Scientist: The target is an S24/S26 family peptidase from Bacillota, possibly just one domain of it: MSKSTFEEVLAEKGTLIYTNVGDSMYPLIKPRDLLVIKRPELPLKRLDIPLYKRDSGQYVLHRILKVRKDDYLICGDNRVGTESGITDRHIIGVLTDIIRNGETISVYSTKNRIYAHLYCDFMPLKRVIFRIKQVFK

The starting binder is this nanobody: QLQLVESGGGLVQAGGSMRLSCAASGFDDGTIMGWHRQAPGKQRELVAKIIRDFTEYDDSVKGRFTISRDNTKNTVYLQMNSLKVEDTAVYYCAATVFTEEGFYTYWGQGTQVTVSS

Modelled complex:
């Protein structure tokens, strides 16, 4: 058995394909999707979806809400809690495509750009939607 | 228990074909299965990998090798066509499992493939 890091694979091959078991990027990322991660072009832009490594060593795939002077403000699509303190040095790669049912779907397609602006960028609306989900649980 | 057992290697003439098998127990369908090879005096290199229906190949084997998976038999195959002398190597089956701290690769014992001119 050997252990490898995502950054080692991306440095060597330029592309990493893997599957994610969490739901923090639902509904953009659905169960059993394959995720195409490529080397980042730094600095990243608002609404990009970095793969990054926290200081704890944990790998996370979430969306940039704001590009600030000293960090990125980040949140999962299926979350309301934001994360601060992630900088360029934490960034390992960027999600560019999803493979679902044999079809490659760009995260930068017009449909997905509209989704990002309407659902993820308007945090007050997103918080209301999540409150409604809790009531009807 | 996690196990990887390769079979199907041997001697083949250049231009010929051979199929390698890897019996893989204890892995789920989210595991990346792959074949690597190590030629004498060289480092082990990726040949092909498969996760679910997605496949990826090293440039040197594209169009000649095909990786496939039979989940009912828990077996991964590498069909090698148009074999060349430079394909001579020990071929290892590998299984890669993702965690929050990275990923781990489990290795088989290897099977020798020798391509004679």
């Amino acid at each position: 058995m050997s252990k490898s890091t995502f950054e080692e694979v991306l440095a060597e091959k330029g592309t990493l394909i893997y599957t994610n078991v969490g739901d923090s990027m639902y509904p953009l990322i659905k169960p059993r999707d394959l995720l195409v991660i490529k080397r980042p072009e730094l600095p990243l832009k608002r609404l990009d979806i970095p793969l990054y490594k926290r200081d704890s060593g944990q790998y996370v795939l979430h969306r940039i809400l704001k590009v600030r002077k000293d960090d990125y403000l980040i949140c999962g699509d299926n979350r309301v809690g934001t994360e601060s303190g992630i900088t360029d040095r934490h960034i390992i790669g960027v999600l560019t495509d999803i493979i679902r049912n044999g079809e490659t779907i760009s995260v930068y397609s017009t449909k997905n750009r509209i989704y990002a602006h309407l659902y993820c960028d308007f945090m007050p609306l997103k918080r209301v939607i999540f409150r409604i989900k809790q009531v009807f649980k | 228990q996690l196990q990887l057992v390769e079979s199907g290697g041997g001697l083949v003439q250049a231009g010929g074909s051979m199929r390698l098998s890897c019996a893989a127990s204890g892995f789920d369908d989210g595991t990346i299965m792959g074949w690597h090879r190590q030629a004498p005096g060289k480092q082990r290199e990726l040949v092909a990998k498969i996760i679910r229906d997605f496949t990826e190949y090293d440039d040197s084997v594209k169009g000649r090798f095909t990786i496939s998976r039979d989940n009912t038999k828990n077996t991964v195959y590498l069909q090698m066509n148009s074999l060349k002398v430079e394909d001579t190597a020990v071929y290892y089956c590998a299984a890669t499992v993702f965690t929050e701290e990275g990923f781990y690769t489990y290795w088989g014992q290897g099977t020798q493939v020798t391509v004679s001119s």

Numbering runs sequentially along each chain, without an antibody scheme. Where do the two meet?

Colleague: The structures and binding effects we discuss are all predictions, not experimental findings. The binder's CDR3 runs along the target's N-terminal strand, reaching target helix residues F6 and V9 and the backbone of Y59. CDR2 covers target I17, T19, R32, L34 and I99, and D29 in CDR1 forms a salt bridge with that R32.

Scientist: Call the best design so far the parent. True or false: the binder mutations R52→T + G102→L + Y106→E cost it some binding.

Colleague: True, predicted binding drops. In the parent, R52 in CDR2 hydrogen-bonds to target T19 and the R32 backbone. In CDR3, G102 grazes the target and Y106 rests on its M1. The variant has no reliable pose, so blaming lost contacts is only an inference.

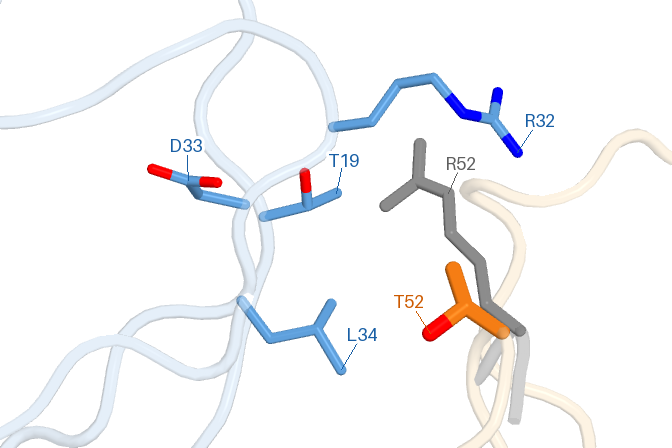
R52→T is overlaid on the parent's pose near target T19, R32 and L34, with the old side chain gray, the new one orange and target residues blue. In every panel, a dashed line is a polar contact in that particular model; the discussion ignores those that don't recur across predictions.

Scientist: Is D29→Q + R52→V + F103→E a stronger or weaker binder than the parent?

Colleague: Weaker, as modelled, and its placement is uncertain. It gives up the salt-bridging charge of D29, the hydrogen-bonding side chain of R52, and the CDR3 ring that lies against target S4, T5, F6 and V9. Any of these could matter.

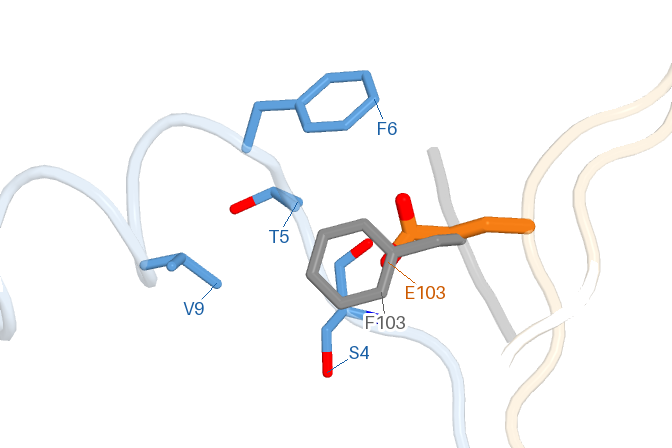
F103→E is overlaid on the parent's pose beside target S4, T5, F6 and V9.

Scientist: Does I51→L + F54→Y + E101→Y retain, exceed or fall short of the parent's binding?

Colleague: It far exceeds it in the predictions and becomes the parent. In CDR3, E101 only skims the target, whereas Y101 lies against target G57 and Q58. In CDR2, L51 keeps target L34 and trades T19 for Y18, while Y54 keeps target I17 but leaves L34 and I99. The new ring at 101 plausibly helps, but the three effects aren't separated.

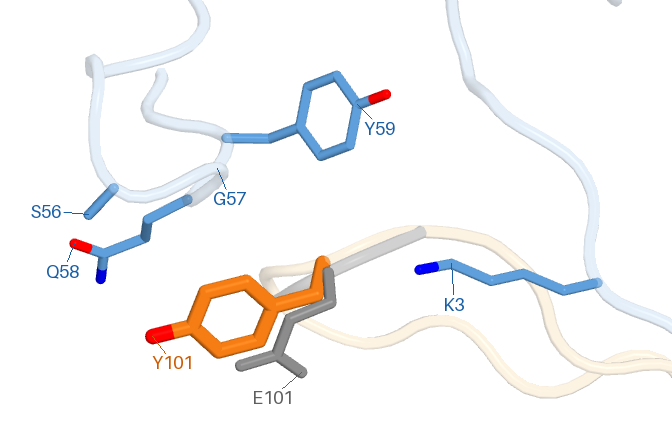
E101→Y is shown with target K3, G57, Q58 and Y59.

Scientist: Does Y54→F + Y101→T + F103→E retain less affinity than this new parent?

Colleague: Yes, far less predicted affinity, with no dependable pose. The binder loses a hydroxyl at 54 and the rings at 101 and 103. Its F103 sits among target F6, V9 and L16, nonpolar neighbors that probably accommodate a carboxylate poorly.

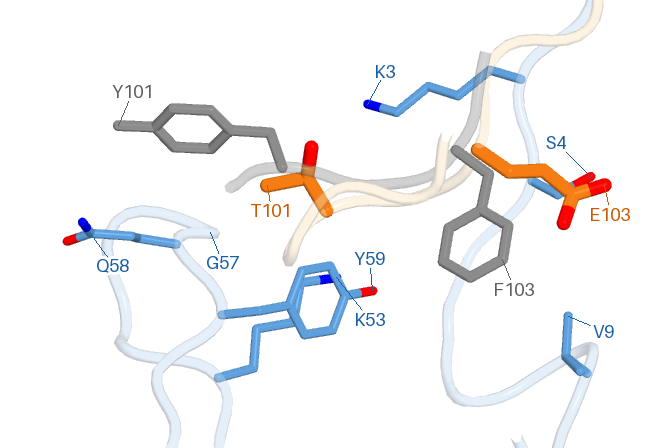
F103→E + Y101→T is overlaid on the parent's pose near target S4, V9, G57 and Q58.

Scientist: Assess whether R52→P + Y54→H + Y101→L damages binding.

Colleague: It does; computed binding suffers badly. The old side chains meet target T19 and R32, I17, and G57 and Q58, respectively, but their replacements can't be placed confidently. Proline cannot supply arginine's hydrogen bonds and may also distort CDR2.

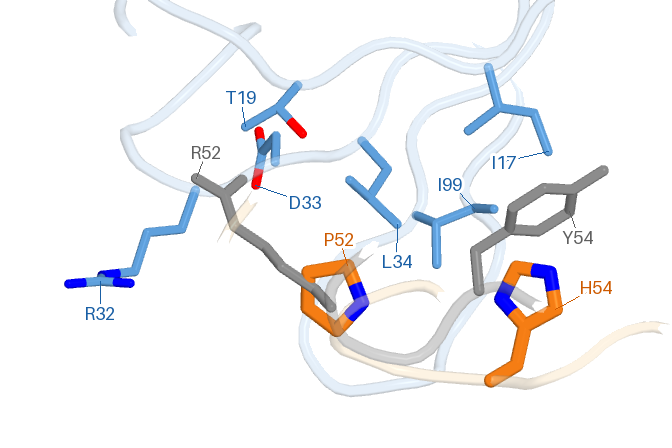
R52→P + Y54→H appears beside target I17, T19, R32 and L34.

Scientist: True or false: Y106→N costs some binding.

Colleague: False; predicted binding is retained, and the parent stays. Tyrosine leans on target M1, while the smaller asparagine hardly reaches it. A few contacts shift elsewhere, but this ring appears dispensable.

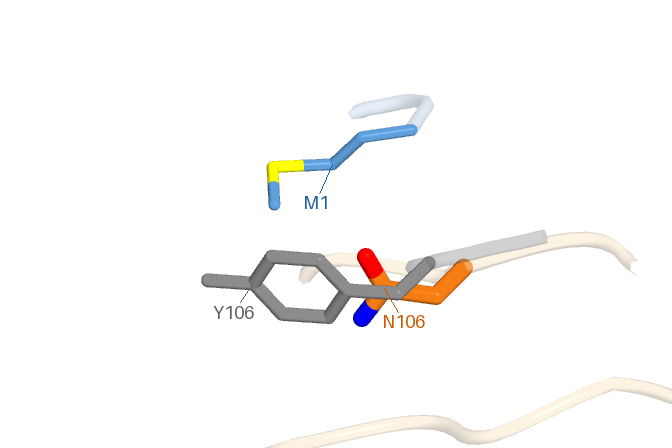
Y106→N is shown next to target M1.

Scientist: Is the G102→R variant stronger or weaker?

Colleague: Weaker, by prediction. The binder's glycine just brushes target S4, F6 and Y59. Arginine presses against target K3, bringing two positive charges together. Repulsion is a likely cause, although contacts also rearrange elsewhere.

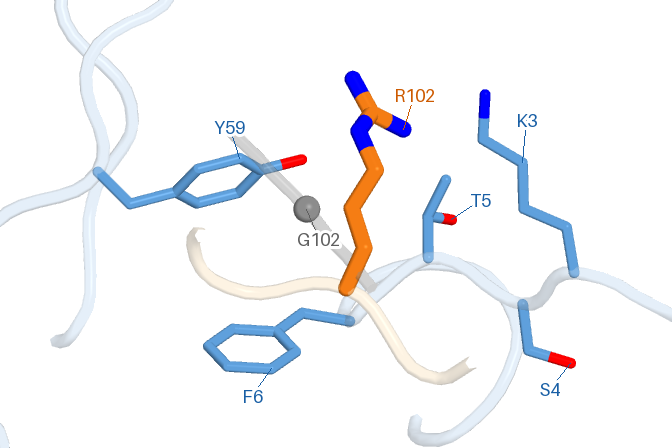
Binder G102→R is shown among target K3, S4, F6 and Y59.

Scientist: Determine whether R52→Q + Y101→T retains, exceeds or falls short of the parent's binding.

Colleague: It retains it in the model, without replacing the parent. Binder Q52 loses the hydrogen bond to target T19 but keeps the one to the R32 backbone, touches L34 and no longer sets a positive charge beside R32. Binder T101 makes only glancing contact. Either the tyrosine's packing is dispensable or glutamine offsets its loss.

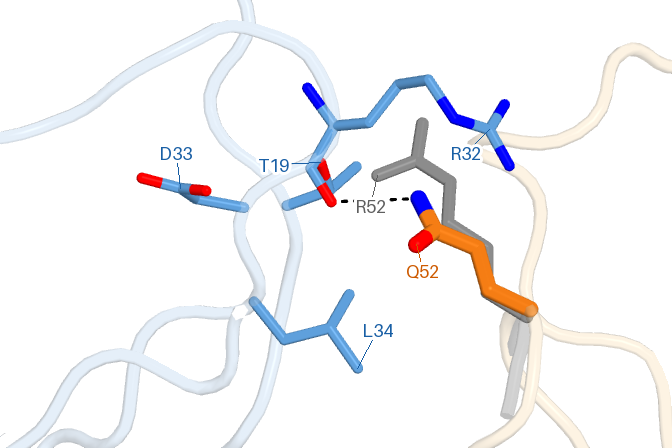
R52→Q is drawn with target T19, R32, D33 and L34.

Scientist: Does R52→L + F103→E retain less affinity?

Colleague: Yes, much less is expected, and no trustworthy pose emerges. Judging from the parent, both could be mismatches: leucine is nonpolar where arginine donates hydrogen bonds, and glutamate is charged where phenylalanine covers a hydrophobic patch.

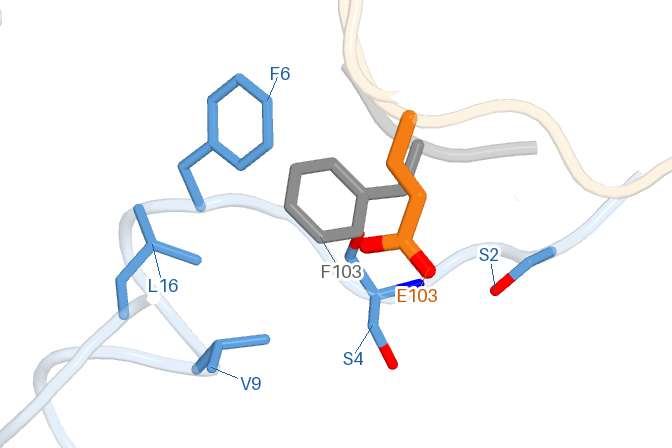
F103→E appears with target S4, F6, V9 and L16.

Scientist: Assess whether F98→Y + G102→A + Y104→R damages binding.

Colleague: It does, severely, in the predictions. In the parent's CDR3, F98 contacts target Y18 and T19, and Y104 contacts target M1 and K3. The new arrangement is uncertain, but R104 might repel that lysine, and the added hydroxyl and methyl might crowd the loop.

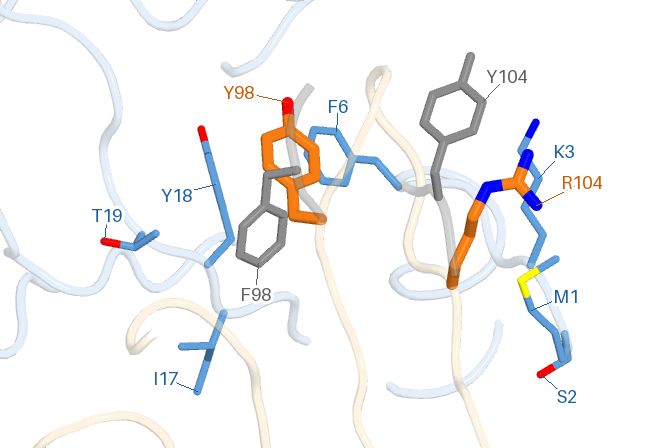
F98→Y + Y104→R is shown near target M1, K3, Y18 and T19.

Scientist: True or false: Y101→E + Y106→V costs some binding.

Colleague: True, the predicted loss is large, and the pose is unresolved. The rings against target G57, Q58 and M1 are gone. Since earlier trials tolerate binder N106 and, alongside Q52, T101, I suspect the negative charge at 101, though valine may contribute.

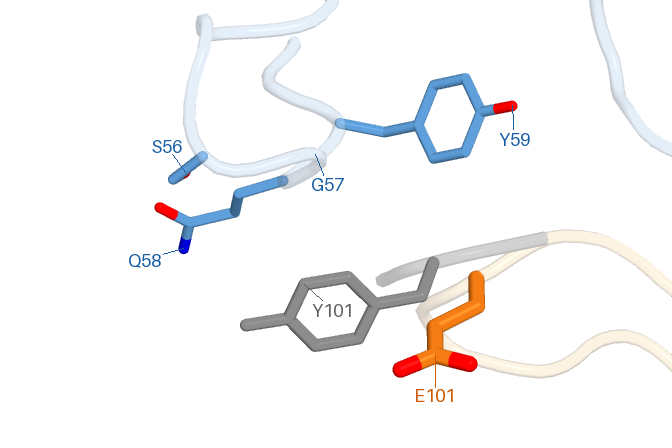
Y101→E is drawn beside target S56, G57, Q58 and Y59.

Scientist: Is E100→L stronger or weaker than the parent?

Colleague: Neither; it is modelled about on par, so the parent stays. This CDR3 glutamate touches and hydrogen-bonds to target Q58. Leucine loses both contacts but preserves the backbone hydrogen bond with target Y59, which may matter more.

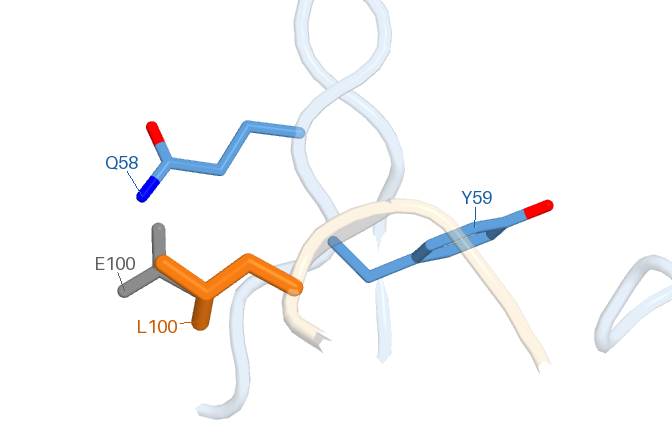
E100→L is shown with target Q58 and Y59.

Scientist: Does I32→E retain, exceed or fall short of the parent's binding?

Colleague: It exceeds it, by prediction, and is carried forward. The CDR1 isoleucine scarcely reaches target I17, and glutamate has no consistent partner on the target. The contacts don't explain this gain.

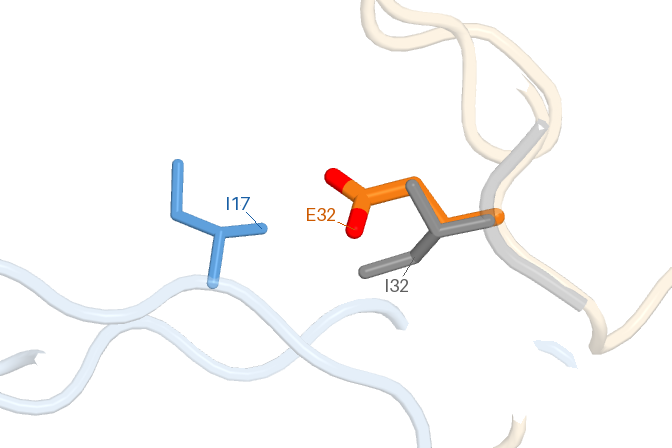
Binder I32→E appears near target I17.

Scientist: Does D53→T + F103→I retain less affinity than that updated parent?

Colleague: No, its computed affinity is higher, and both mutations are kept. Binder I103 gives up packing against target S4 and L16, yet retains F6, V9 and the backbone hydrogen bond to S4, so a branched hydrocarbon seems sufficient. In CDR2, position 53 sheds a charge and goes from brushing target N101 and G102 to brushing target L34, I99 and G102. Either mutation could supply the gain.

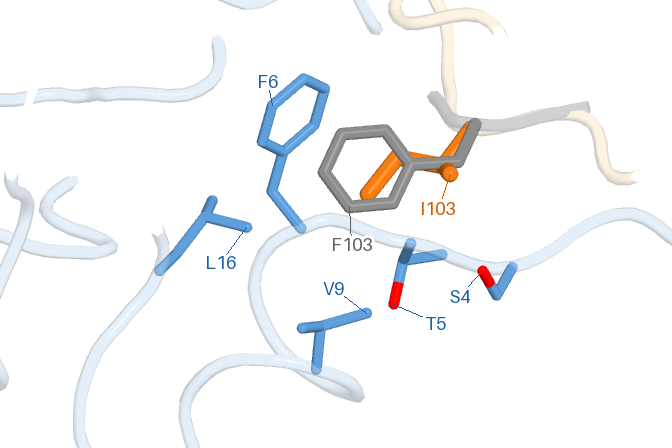
F103→I is shown among target S4, F6, V9 and L16.

Scientist: Assess whether E100→I + I103→H damages binding.

Colleague: It does; predicted binding falls sharply, though the contacts show little reason. Both backbone hydrogen bonds persist, and H103 still meets target F6 and V9. Binder I100 loses the hydrogen bond to target Q58 but adds V21, and binder F98 leaves target F6. Since leucine is tolerated at 100, polar histidine on the hydrophobic patch is the likelier cause.

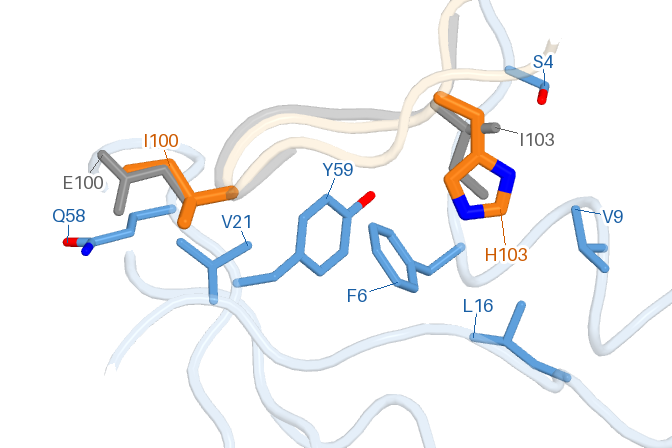
E100→I + I103→H is drawn with target F6, V9, V21, Q58 and Y59.

Scientist: True or false: Y54→S + G102→P costs some binding.

Colleague: True, a great deal in the model, which settles on no clear pose. Serine may be too short to replace tyrosine against target I17. Proline could also strain CDR3 right beside its backbone bond to target S4.

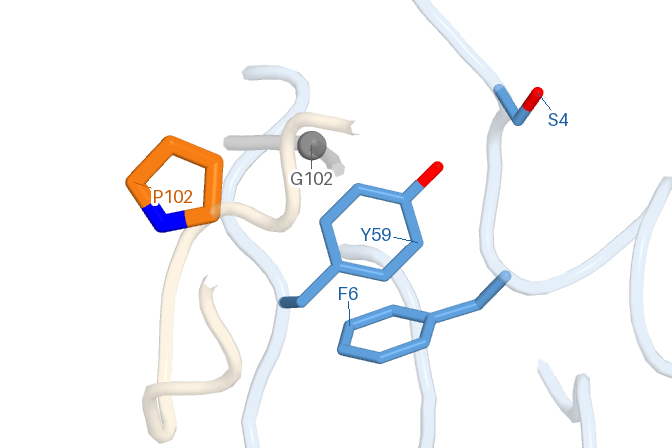
Binder G102→P appears beside target S4, F6 and Y59.

Scientist: Is L51→Y + Y104→H stronger or weaker?

Colleague: It is expected to be weaker. Binder H104 still meets target M1 and K3, while Y51 keeps target L34 and swaps Y18 for T19. Nearby, binder R52 loses its bond to the target R32 backbone, and binder Y54 moves from target I17 to L34. That suggests the bulkier residue at 51 displaces CDR2, without ruling out an effect of histidine.

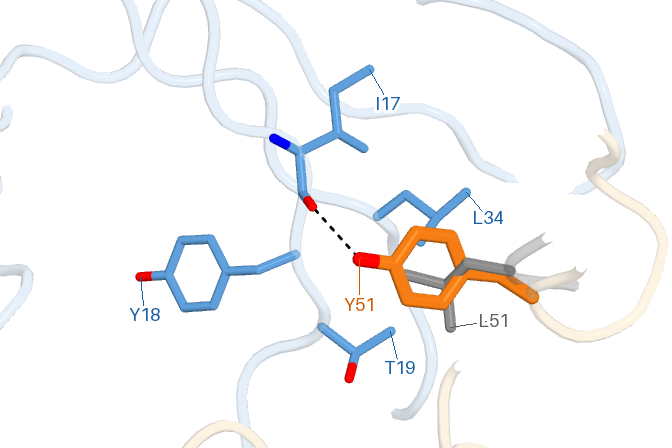
L51→Y is shown with target I17, Y18, T19 and L34.

Scientist: Determine whether R52→N + Y104→P retains, exceeds or falls short of the parent's binding.

Colleague: Its predicted binding falls short. Binder N52 bonds to the target I17 backbone instead of T19 and R32. Proline loses the tyrosine's contacts with target M1 and K3, and framework W107 loses its hydrogen bond to target S2. Both regions may contribute.

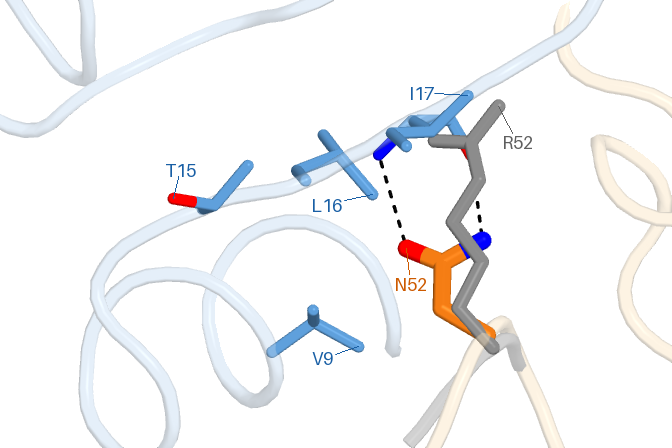
R52→N is shown near target T15, L16 and I17, with the parent overlaid on the variant's pose.

Scientist: Which design ranks highest overall?

Colleague: The one carrying I32→E + I51→L + D53→T + F54→Y + E101→Y + F103→I, predicted to bind far better than the start: QLQLVESGGGLVQAGGSMRLSCAASGFDDGTEMGWHRQAPGKQRELVAKILRTYTEYDDSVKGRFTISRDNTKNTVYLQMNSLKVEDTAVYYCAATVFTEYGIYTYWGQGTQVTVSS

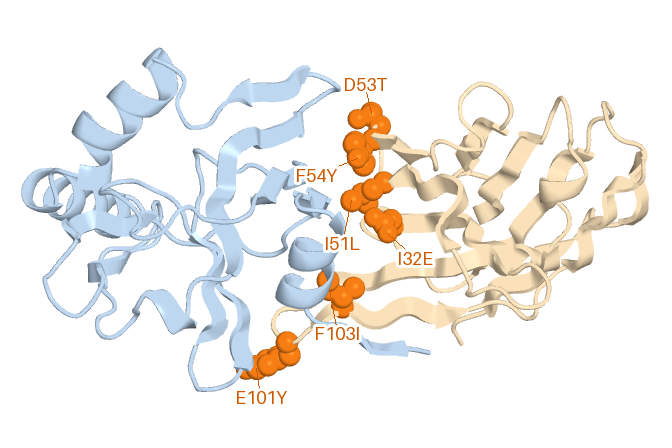
The whole final complex shows the target in pale blue and the binder in pale orange, with side chains that differ from the start as orange spheres.

Scientist: So what does this target want from a binder?

Colleague: The predictions favor a CDR3 whose backbone at 100, 103 and 105 hydrogen-bonds to target Y59, S4 and S2. They favor isoleucine or phenylalanine at binder 103, against target F6 and V9. The best design also has aromatic rings at 98, 101 and 104, and glycine at 102. Binder positions 100 and 106 look more forgiving, accepting leucine and asparagine respectively.

In CDR2, they favor leucine at 51 against target Y18 and L34, tyrosine at 54 against target I17, and a long hydrogen-bond donor at 52, arginine or perhaps glutamine, reaching the target R32 backbone. In CDR1, D29 keeps its salt bridge, and E32 helps for no evident reason.

They argue against arginine at binder 102, beside target K3. With less certainty, because these mutations come in combinations, they also discourage charged or polar residues at 103, glutamate at 101, short or nonpolar residues at 52, a bulky ring at 51, and proline at 52, 102 or 104.